# Mutational analysis of a minibinder against an SMI1/KNR4 family protein

The target is an SMI1/KNR4 family protein from Alphaproteobacteria, possibly one domain of the full protein. Its binding site combines a helical face with neighbouring strands and glycine-rich loops. All structures and binding outcomes here are computed predictions, not measurements.

Target sequence: MELSTAFQVYSYGPPARPADIARLRQTYPAIPAGYLEVVGETTNLVLLWNRHGELRLWGPEQVMAMDQAYGVSAAIPGAMPYGDNGGGQLLVHGRGTAGLATYLVETGSLFLDEDAPFIAPSLEKLLRSGQGADVVFQSDAVPEDEINPPRFEEGQYR

Starting binder, 85 residues: MSEVEKLEEIVEELREFLETLKEAIIAIGKEMEEVIEELKKEGKKEEAKELKEIAKDFFKLHLRTYNRIEDIKVFTRQIIEELER

Predicted structure:
């Protein structure tokens, strides 16, 4: 998938295992095609927007574990959480105020109503065009005490 | 034990801790939801709302913590790769 130039790839993991994809398809019959395209190429993708916001796209195992942990599909029939913004809000595919789309959901308030902002019609639109990035990254500037993994500079270890 | 072997053990410990953290989030979330529902049944809507706000902050903290530990694990693996090239 070609990402909007507004994103910088911070980290990524291996492609999803076929068995995990199969389990995910069984769990979420209406699974978004864009999510499958991403995890078919890479899992645990972390994107930065404007050098301080993060978007985390979960691998299949993490999707199912976090859905169980936060009770998303139990509270919102047919929904699938598939990522977070690093600040405690979830990216959820489901039927909300703008129809079937991607919404930003508070981990403690599982409703696709007026309190769950519409992000984009699809994950593809968010990733390819950057639509809804400003909604995902609605938090303030990164606090000084927030820890991001340091990049190794040449010569730090040897 | 070599430095690489020590780092590999740390990566495995971080993986196990992340699994434990996921299990803890599930258990704590269930307990909080039960308490909130009990307050609503008792007609204590203001207390239920207050606890719901605390739960939101708690889940945010846990998710941020999970993400930071995941980053440390990824970073540690990158160190191993540098030492093995």
């Amino acid at each position: 998938m070609e990402l909007s130039t507004a994103f910088q790839v911070y980290s990524y993991g291996p492609p999803a295992r076929p068995a995990d994809i199969a389990r995910l398809r069984q769990t979420y019959p209406a699974i978004p095609a864009g999510y499958l395209e991403v995890v078919g190429e890479t899992t645990n993708l972390v994107l930065l927007w404007n050098r301080h916001g993060e978007l985390r796209l979960w691998g299949p195992e993490q999707v199912m574990a976090m859905d169980q942990a936060y009770g998303v599909s139990a509270a919102i029939p047919g929904a699938m959480p598939y990522g977070d913004n690093g600040g405690g809000q979830l990216l959820v595919h489901g039927r909300g105020t703008a129809g079937l789309a991607t919404y930003l959901v508070e981990t403690g308030s599982l409703f696709l109503d007026e309190d769950a902002p519409f992000i984009a019609p699809s994950l593809e639109k968010l990733l390819r065009s950057g639509q809804g990035a400003d909604v995902v990254f609605q938090s303030d500037a990164v606090p000084e005490d927030e820890i991001n993994p340091p990049r190794f500079e040449e010569g730090q270890y040897r | 034990m070599s430095e690489v072997e020590k780092l590999e053990e740390i990566v495995e410990e971080l993986r196990e801790f992340l699994e434990t953290l996921k299990e803890a989030i599930i258990a704590i979330g269930k307990e909080m939801e039960e308490v909130i529902e009990e307050l609503k049944k008792e007609g204590k809507k203001e207390e239920a709302k207050e606890l719901k706000e605390i739960a939101k902050d708690f889940f945010k903290l846990h998710l941020r913590t999970y993400n930071r530990i995941e980053d440390i694990k990824v970073f540690t693996r990158q160190i191993i790769e540098e030492l093995e090239r």

Initially, the binder's first helix rests on target Ala65, Gln68 and Ala69. Its second helix crosses target Met66, Tyr70 and nearby loops to reach Arg56 and Asp84. Each variant mutates the best design so far and is compared with it.

## 1. Asn67→Tyr

This second-helix mutation is predicted to diminish binding. Binder Asn67 packs against target Arg56 and hydrogen-bonds to Asp84, whereas tyrosine yields no reliable bound arrangement. The ring is probably too bulky for this polar site. Asparagine stays.

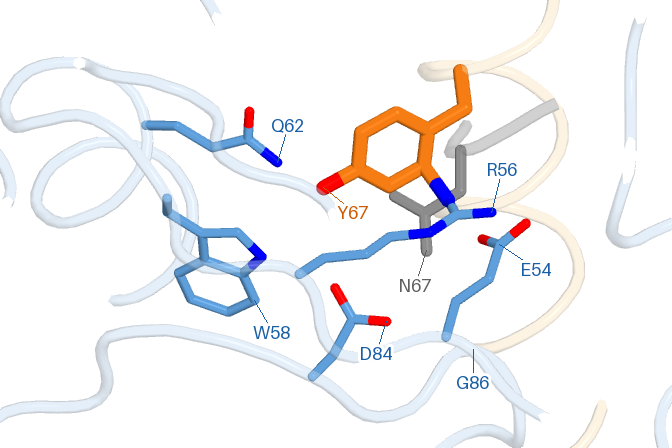
Asn67→Tyr near target Arg56, Gln62 and Asp84, with the old side chain gray, the new one orange and target residues blue. Each close-up shows one of several predicted models, with close polar atoms joined by dashes; the description keeps to bonds found in a majority of the models.

## 2. Glu70→Asn

Predicted binding receives a large boost. On the second helix, Glu70 only grazes target Asn44, but asparagine hydrogen-bonds to both Asn44 and Gln62. Unlike glutamate, its amide can donate as well as accept hydrogen bonds, which may suit these partners. The binder also shifts, gaining hydrogen bonds to target Gln68 and Tyr70 while losing a salt bridge to Glu54 and some loop packing. This becomes the best design so far.

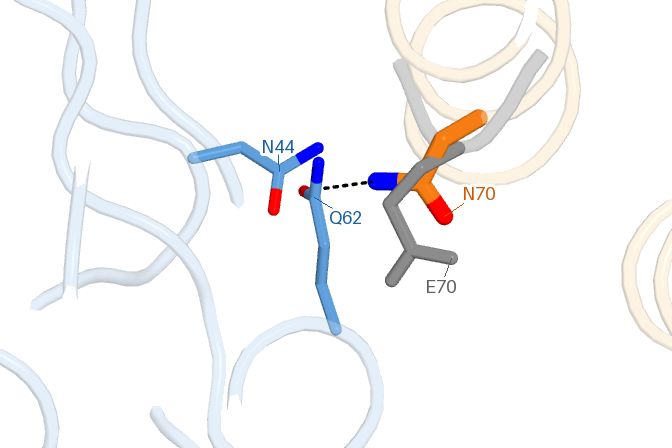
Glu70→Asn beside target Asn44 and Gln62, with the old binder overlaid on the new pose.

## 3. Arg68→Ser

Serine at this second-helix position is predicted to diminish binding sharply. It removes a like-charge pairing with target Arg56 but makes no lasting contact itself. The binder moves, and its Lys22 loses hold of target Ala65, Gln68 and Ala69. Local contacts do not explain this, though serine's lower helix propensity could contribute. Arginine is retained.

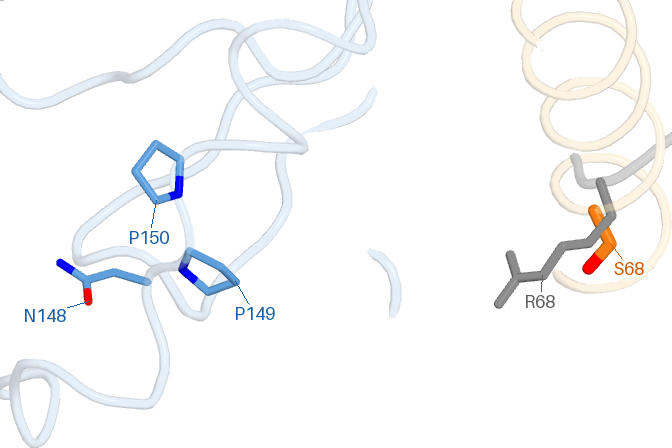
Arg68→Ser with target Asn148, Pro149 and Pro150.

## 4. Lys22→Val + Ile25→Gln

Together, these first-helix mutations are predicted to boost binding. Valine keeps packing on target Ala69 but gives up lysine's hydrogen bond to Gln68. Glutamine preserves isoleucine's contact with Ala69 and also reaches target Tyr70. The pair may fit this alanine-rich face better, although neither mutation can be credited alone. Both are carried forward.

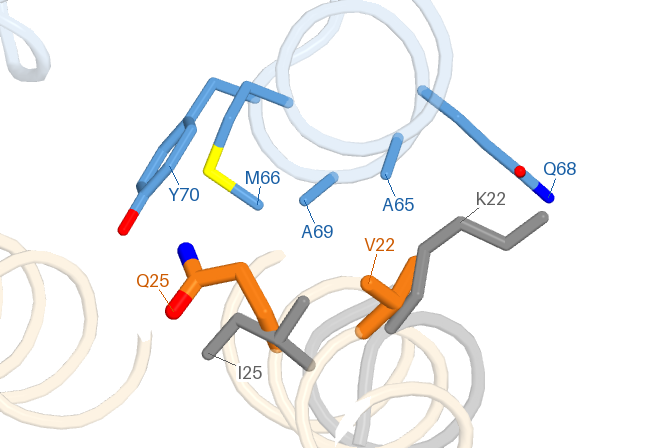
Lys22→Val + Ile25→Gln against target Ala65, Gln68, Ala69 and Tyr70.

## 5. Arg68→Glu

Reversing this charge leaves predicted binding about the same. The likely repulsion from target Arg56 disappears, but no steady salt bridge replaces it, and binder Gln78 loses its hydrogen bond to the backbone of target Tyr12. Since glutamate is tolerated and serine is not, length or helix stability may matter more here than charge. Arg68 remains.

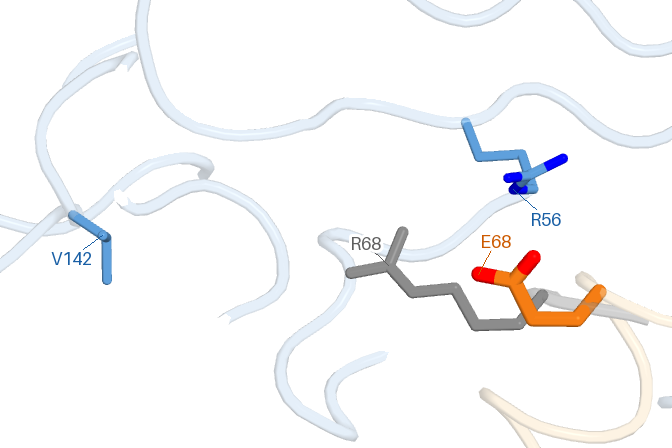
Arg68→Glu near target Arg56 and Val142.

## 6. Phe59→Asp

The model predicts that this second-helix mutation boosts binding. Phenylalanine packs against target Tyr70, Thr107 and Gly108. Aspartate keeps the first two contacts and the backbone hydrogen bond to Tyr70, and adds a hydrogen bond to Thr107. A smaller side chain may sit more comfortably against this loop. Asp59 joins the best design so far.

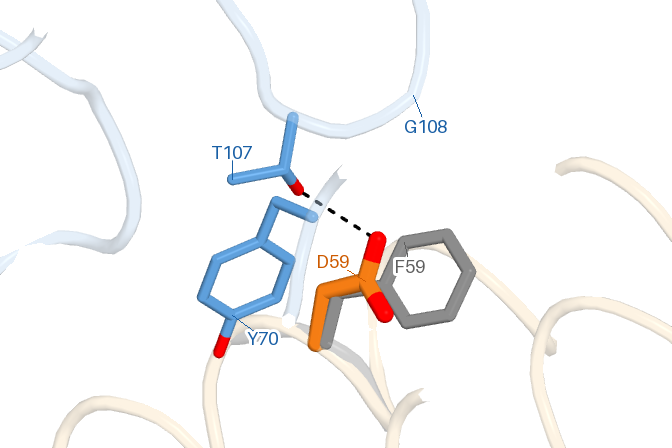
Phe59→Asp beside target Tyr70, Thr107 and Gly108.

## 7. Ile26→Val

No appreciable change in binding is predicted. Both first-helix residues pack on target Gln68 and Ala69, so isoleucine's extra carbon appears dispensable. Binder Tyr66 gains contact with target Ala65 without evident benefit, and Ile26 is kept.

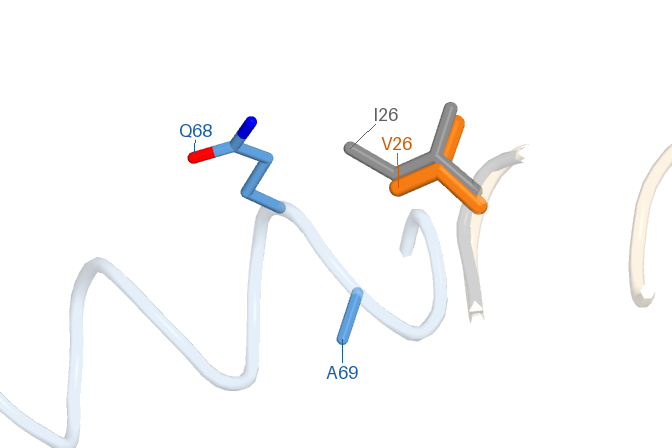
Ile26→Val against target Gln68 and Ala69.

## 8. Gln78→Asn

Shortening this amide, late in the second helix, is predicted to diminish binding. Glutamine hydrogen-bonds to the backbone of target Tyr12, while asparagine merely brushes Tyr12 and Tyr157, apparently lacking the reach. Binder His62 also stops packing on target Tyr70. Because Arg68→Glu loses the same hydrogen bond without net cost, that bond may be only part of the explanation. Glutamine stays.

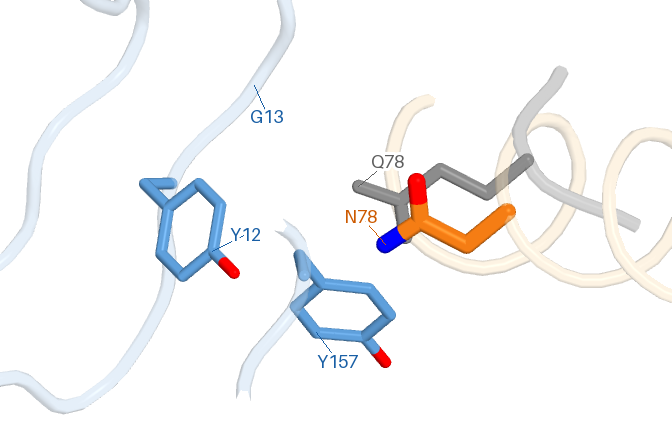
Gln78→Asn near target Tyr12, Gly13 and Tyr157.

## 9. Phe17→Ile + Val74→Thr

With this pair, predicted binding is essentially unchanged. First-helix position 17 makes no persistent target contact with either side chain. On the second helix, valine skims target Gly13 and Asn44, whereas threonine's hydroxyl allows a hydrogen bond to Asn44. That bond may only repay the cost of displacing water, or the other mutation may offset it. Neither is adopted.

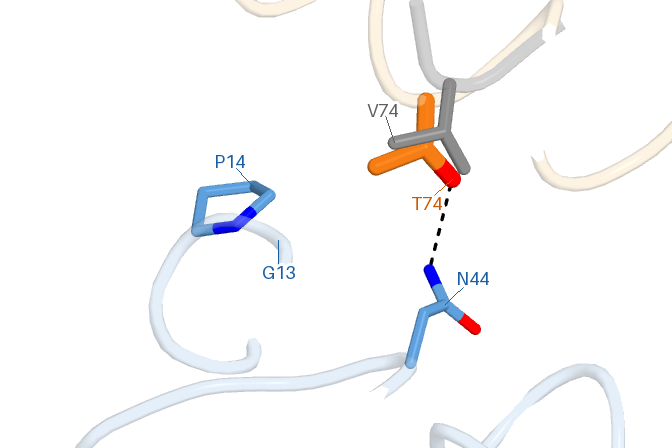
Val74→Thr near target Gly13, Pro14 and Asn44.

## 10. Lys56→Asp

This second-helix mutation is predicted to be neutral. Lysine has no stable target contact by this stage, and aspartate scarcely reaches target Gly108, suggesting a peripheral position. Binder Lys52 gains a hydrogen bond to the Gly108 backbone, while binder Val22 and Ile26 lose some packing. Lys56 is retained.

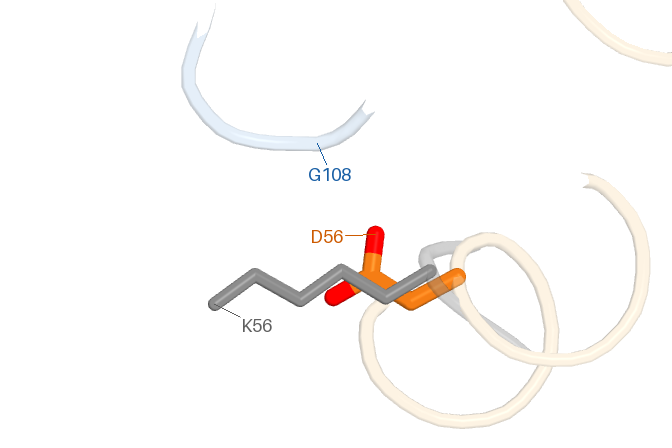
Lys56→Asp beside target Gly108.

## 11. Asp59→Val

Predicted binding holds steady. Valine still packs on target Tyr70 and Thr107 but loses the hydrogen bonds to both. Elsewhere, binder Arg64 bonds to the backbone of target Gly86, and binder Arg68 forms a salt bridge with target Asp145. These gains may compensate, but the result also suggests that compactness matters more than charge at position 59. Aspartate remains.

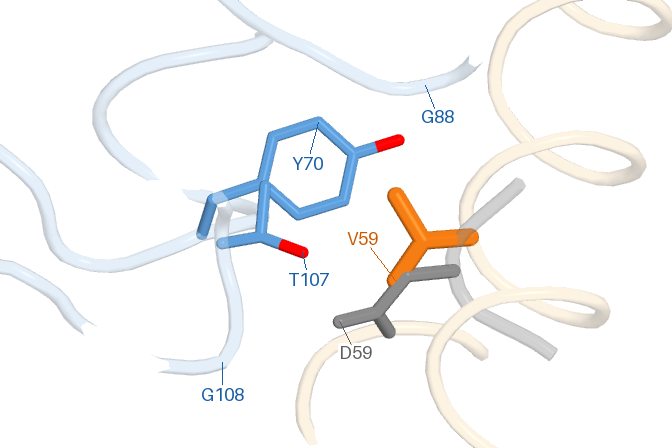
Asp59→Val among target Tyr70, Gly88, Thr107 and Gly108.

## 12. Val22→Phe + Gln25→Ser

A steep drop in predicted binding follows these mutations. Valine, which here packs on target Ala65, Gln68 and Ala69, gives way to a ring contacting Met66, Ala69 and Tyr70. Serine loses glutamine's packing on Ala69 and Tyr70. The binder shifts, detaching its Ile26 from the target helix. Added bulk, lost reach or both could be responsible, and the pair is discarded.

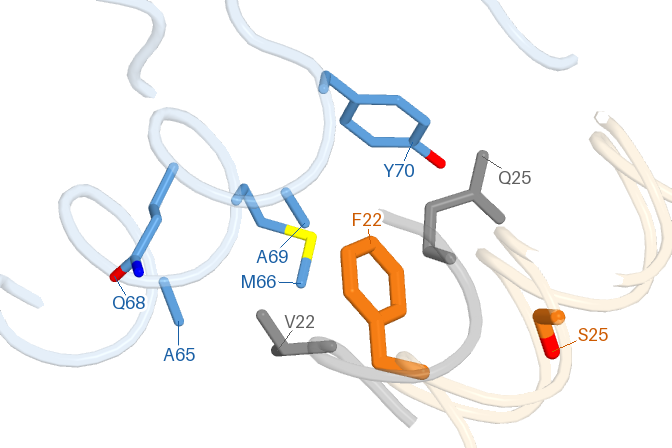
Val22→Phe + Gln25→Ser along target Ala65, Met66, Gln68, Ala69 and Tyr70.

## 13. Asn67→Glu

Glutamate is predicted to diminish binding greatly. Binder Asn67 now hydrogen-bonds to target Gln62 and Asp84 while packing on Arg56, and without it the model finds no dependable docking arrangement. A longer, negative side chain beside Asp84 is plausibly unfavorable despite the nearby arginine. Asparagine is again kept.

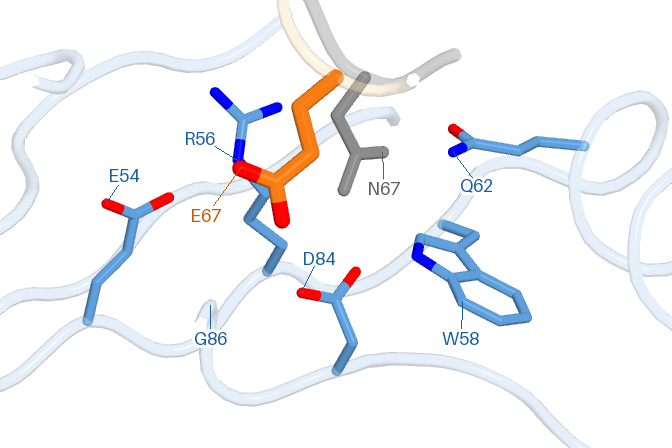
Asn67→Glu among target Glu54, Arg56, Trp58, Gln62 and Asp84.

## 14. Gln25→Met

This mutation is predicted to diminish binding severely. Methionine maintains neither of glutamine's contacts with target Ala69 and Tyr70, and the binder repositions, pulling its Val22 off target Gln68 and Ala69. Position 25 therefore appears sensitive in its own right, though the contacts do not show why a similarly sized residue fares so poorly. Gln25 stays.

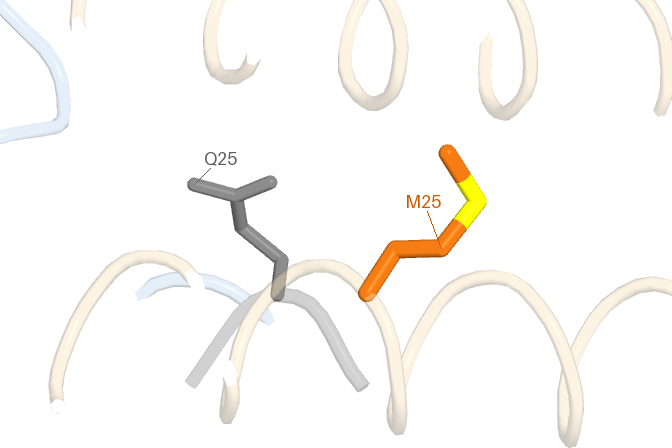
Gln25→Met, with the old binder overlaid on the new pose.

## 15. Tyr66→Thr

Removing this second-helix ring has little effect on predicted binding. Tyrosine packs on target Gln62 and Met66, and threonine only on Met66. Binder Asn70 picks up contacts with target Gln62, perhaps compensating, while binder Leu63 trades target Asp84 for Leu90. The mutation is not adopted.

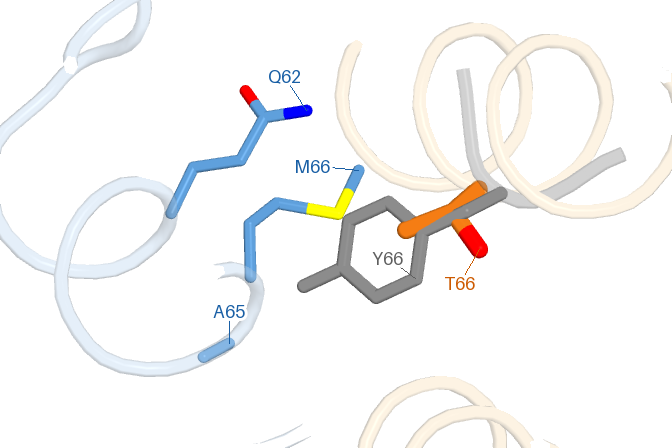
Tyr66→Thr near target Gln62, Ala65 and Met66.

## The final design and what the target favors

The best design overall is variant 6, carrying Lys22→Val + Ile25→Gln + Phe59→Asp + Glu70→Asn. Its interface is modelled confidently, and it is predicted to bind far better than the starting binder.

Final sequence: MSEVEKLEEIVEELREFLETLVEAQIAIGKEMEEVIEELKKEGKKEEAKELKEIAKDFDKLHLRTYNRINDIKVFTRQIIEELER

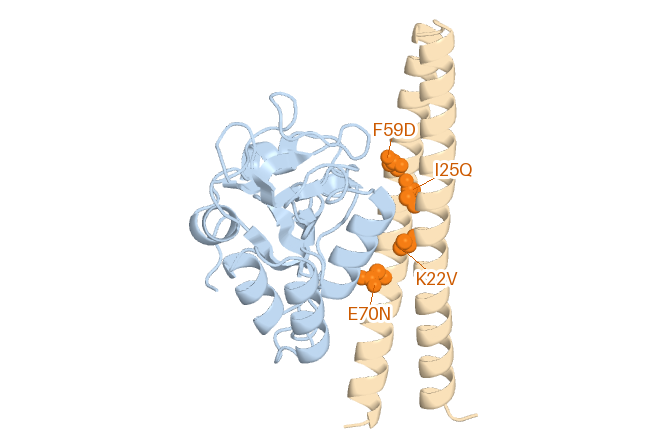
The final complex, with the target pale blue, the binder pale orange and mutated side chains as orange spheres.

The predictions favor short, neutral amides at the polar centre: binder Asn67 against target Gln62 and Asp84, and binder Asn70 against target Asn44. Binder Asp71 pairs with target Arg56, and binder His62 and Leu63 hydrogen-bond to target Tyr70, although these positions remain unvaried. Binder position 78 favors glutamine's reach toward target Tyr12.

Against the target helix, the favored combination is binder Val22, Gln25 and a branched aliphatic residue at 26. A compact side chain at binder position 59 suits target Tyr70 and Thr107, while positions 56 and 66 tolerate the substitutions tried. In the binder, the predictions argue against tyrosine or glutamate at 67, glutamate at 70, serine at 68, asparagine at 78, methionine at 25, and phenylalanine at 22 combined with serine at 25.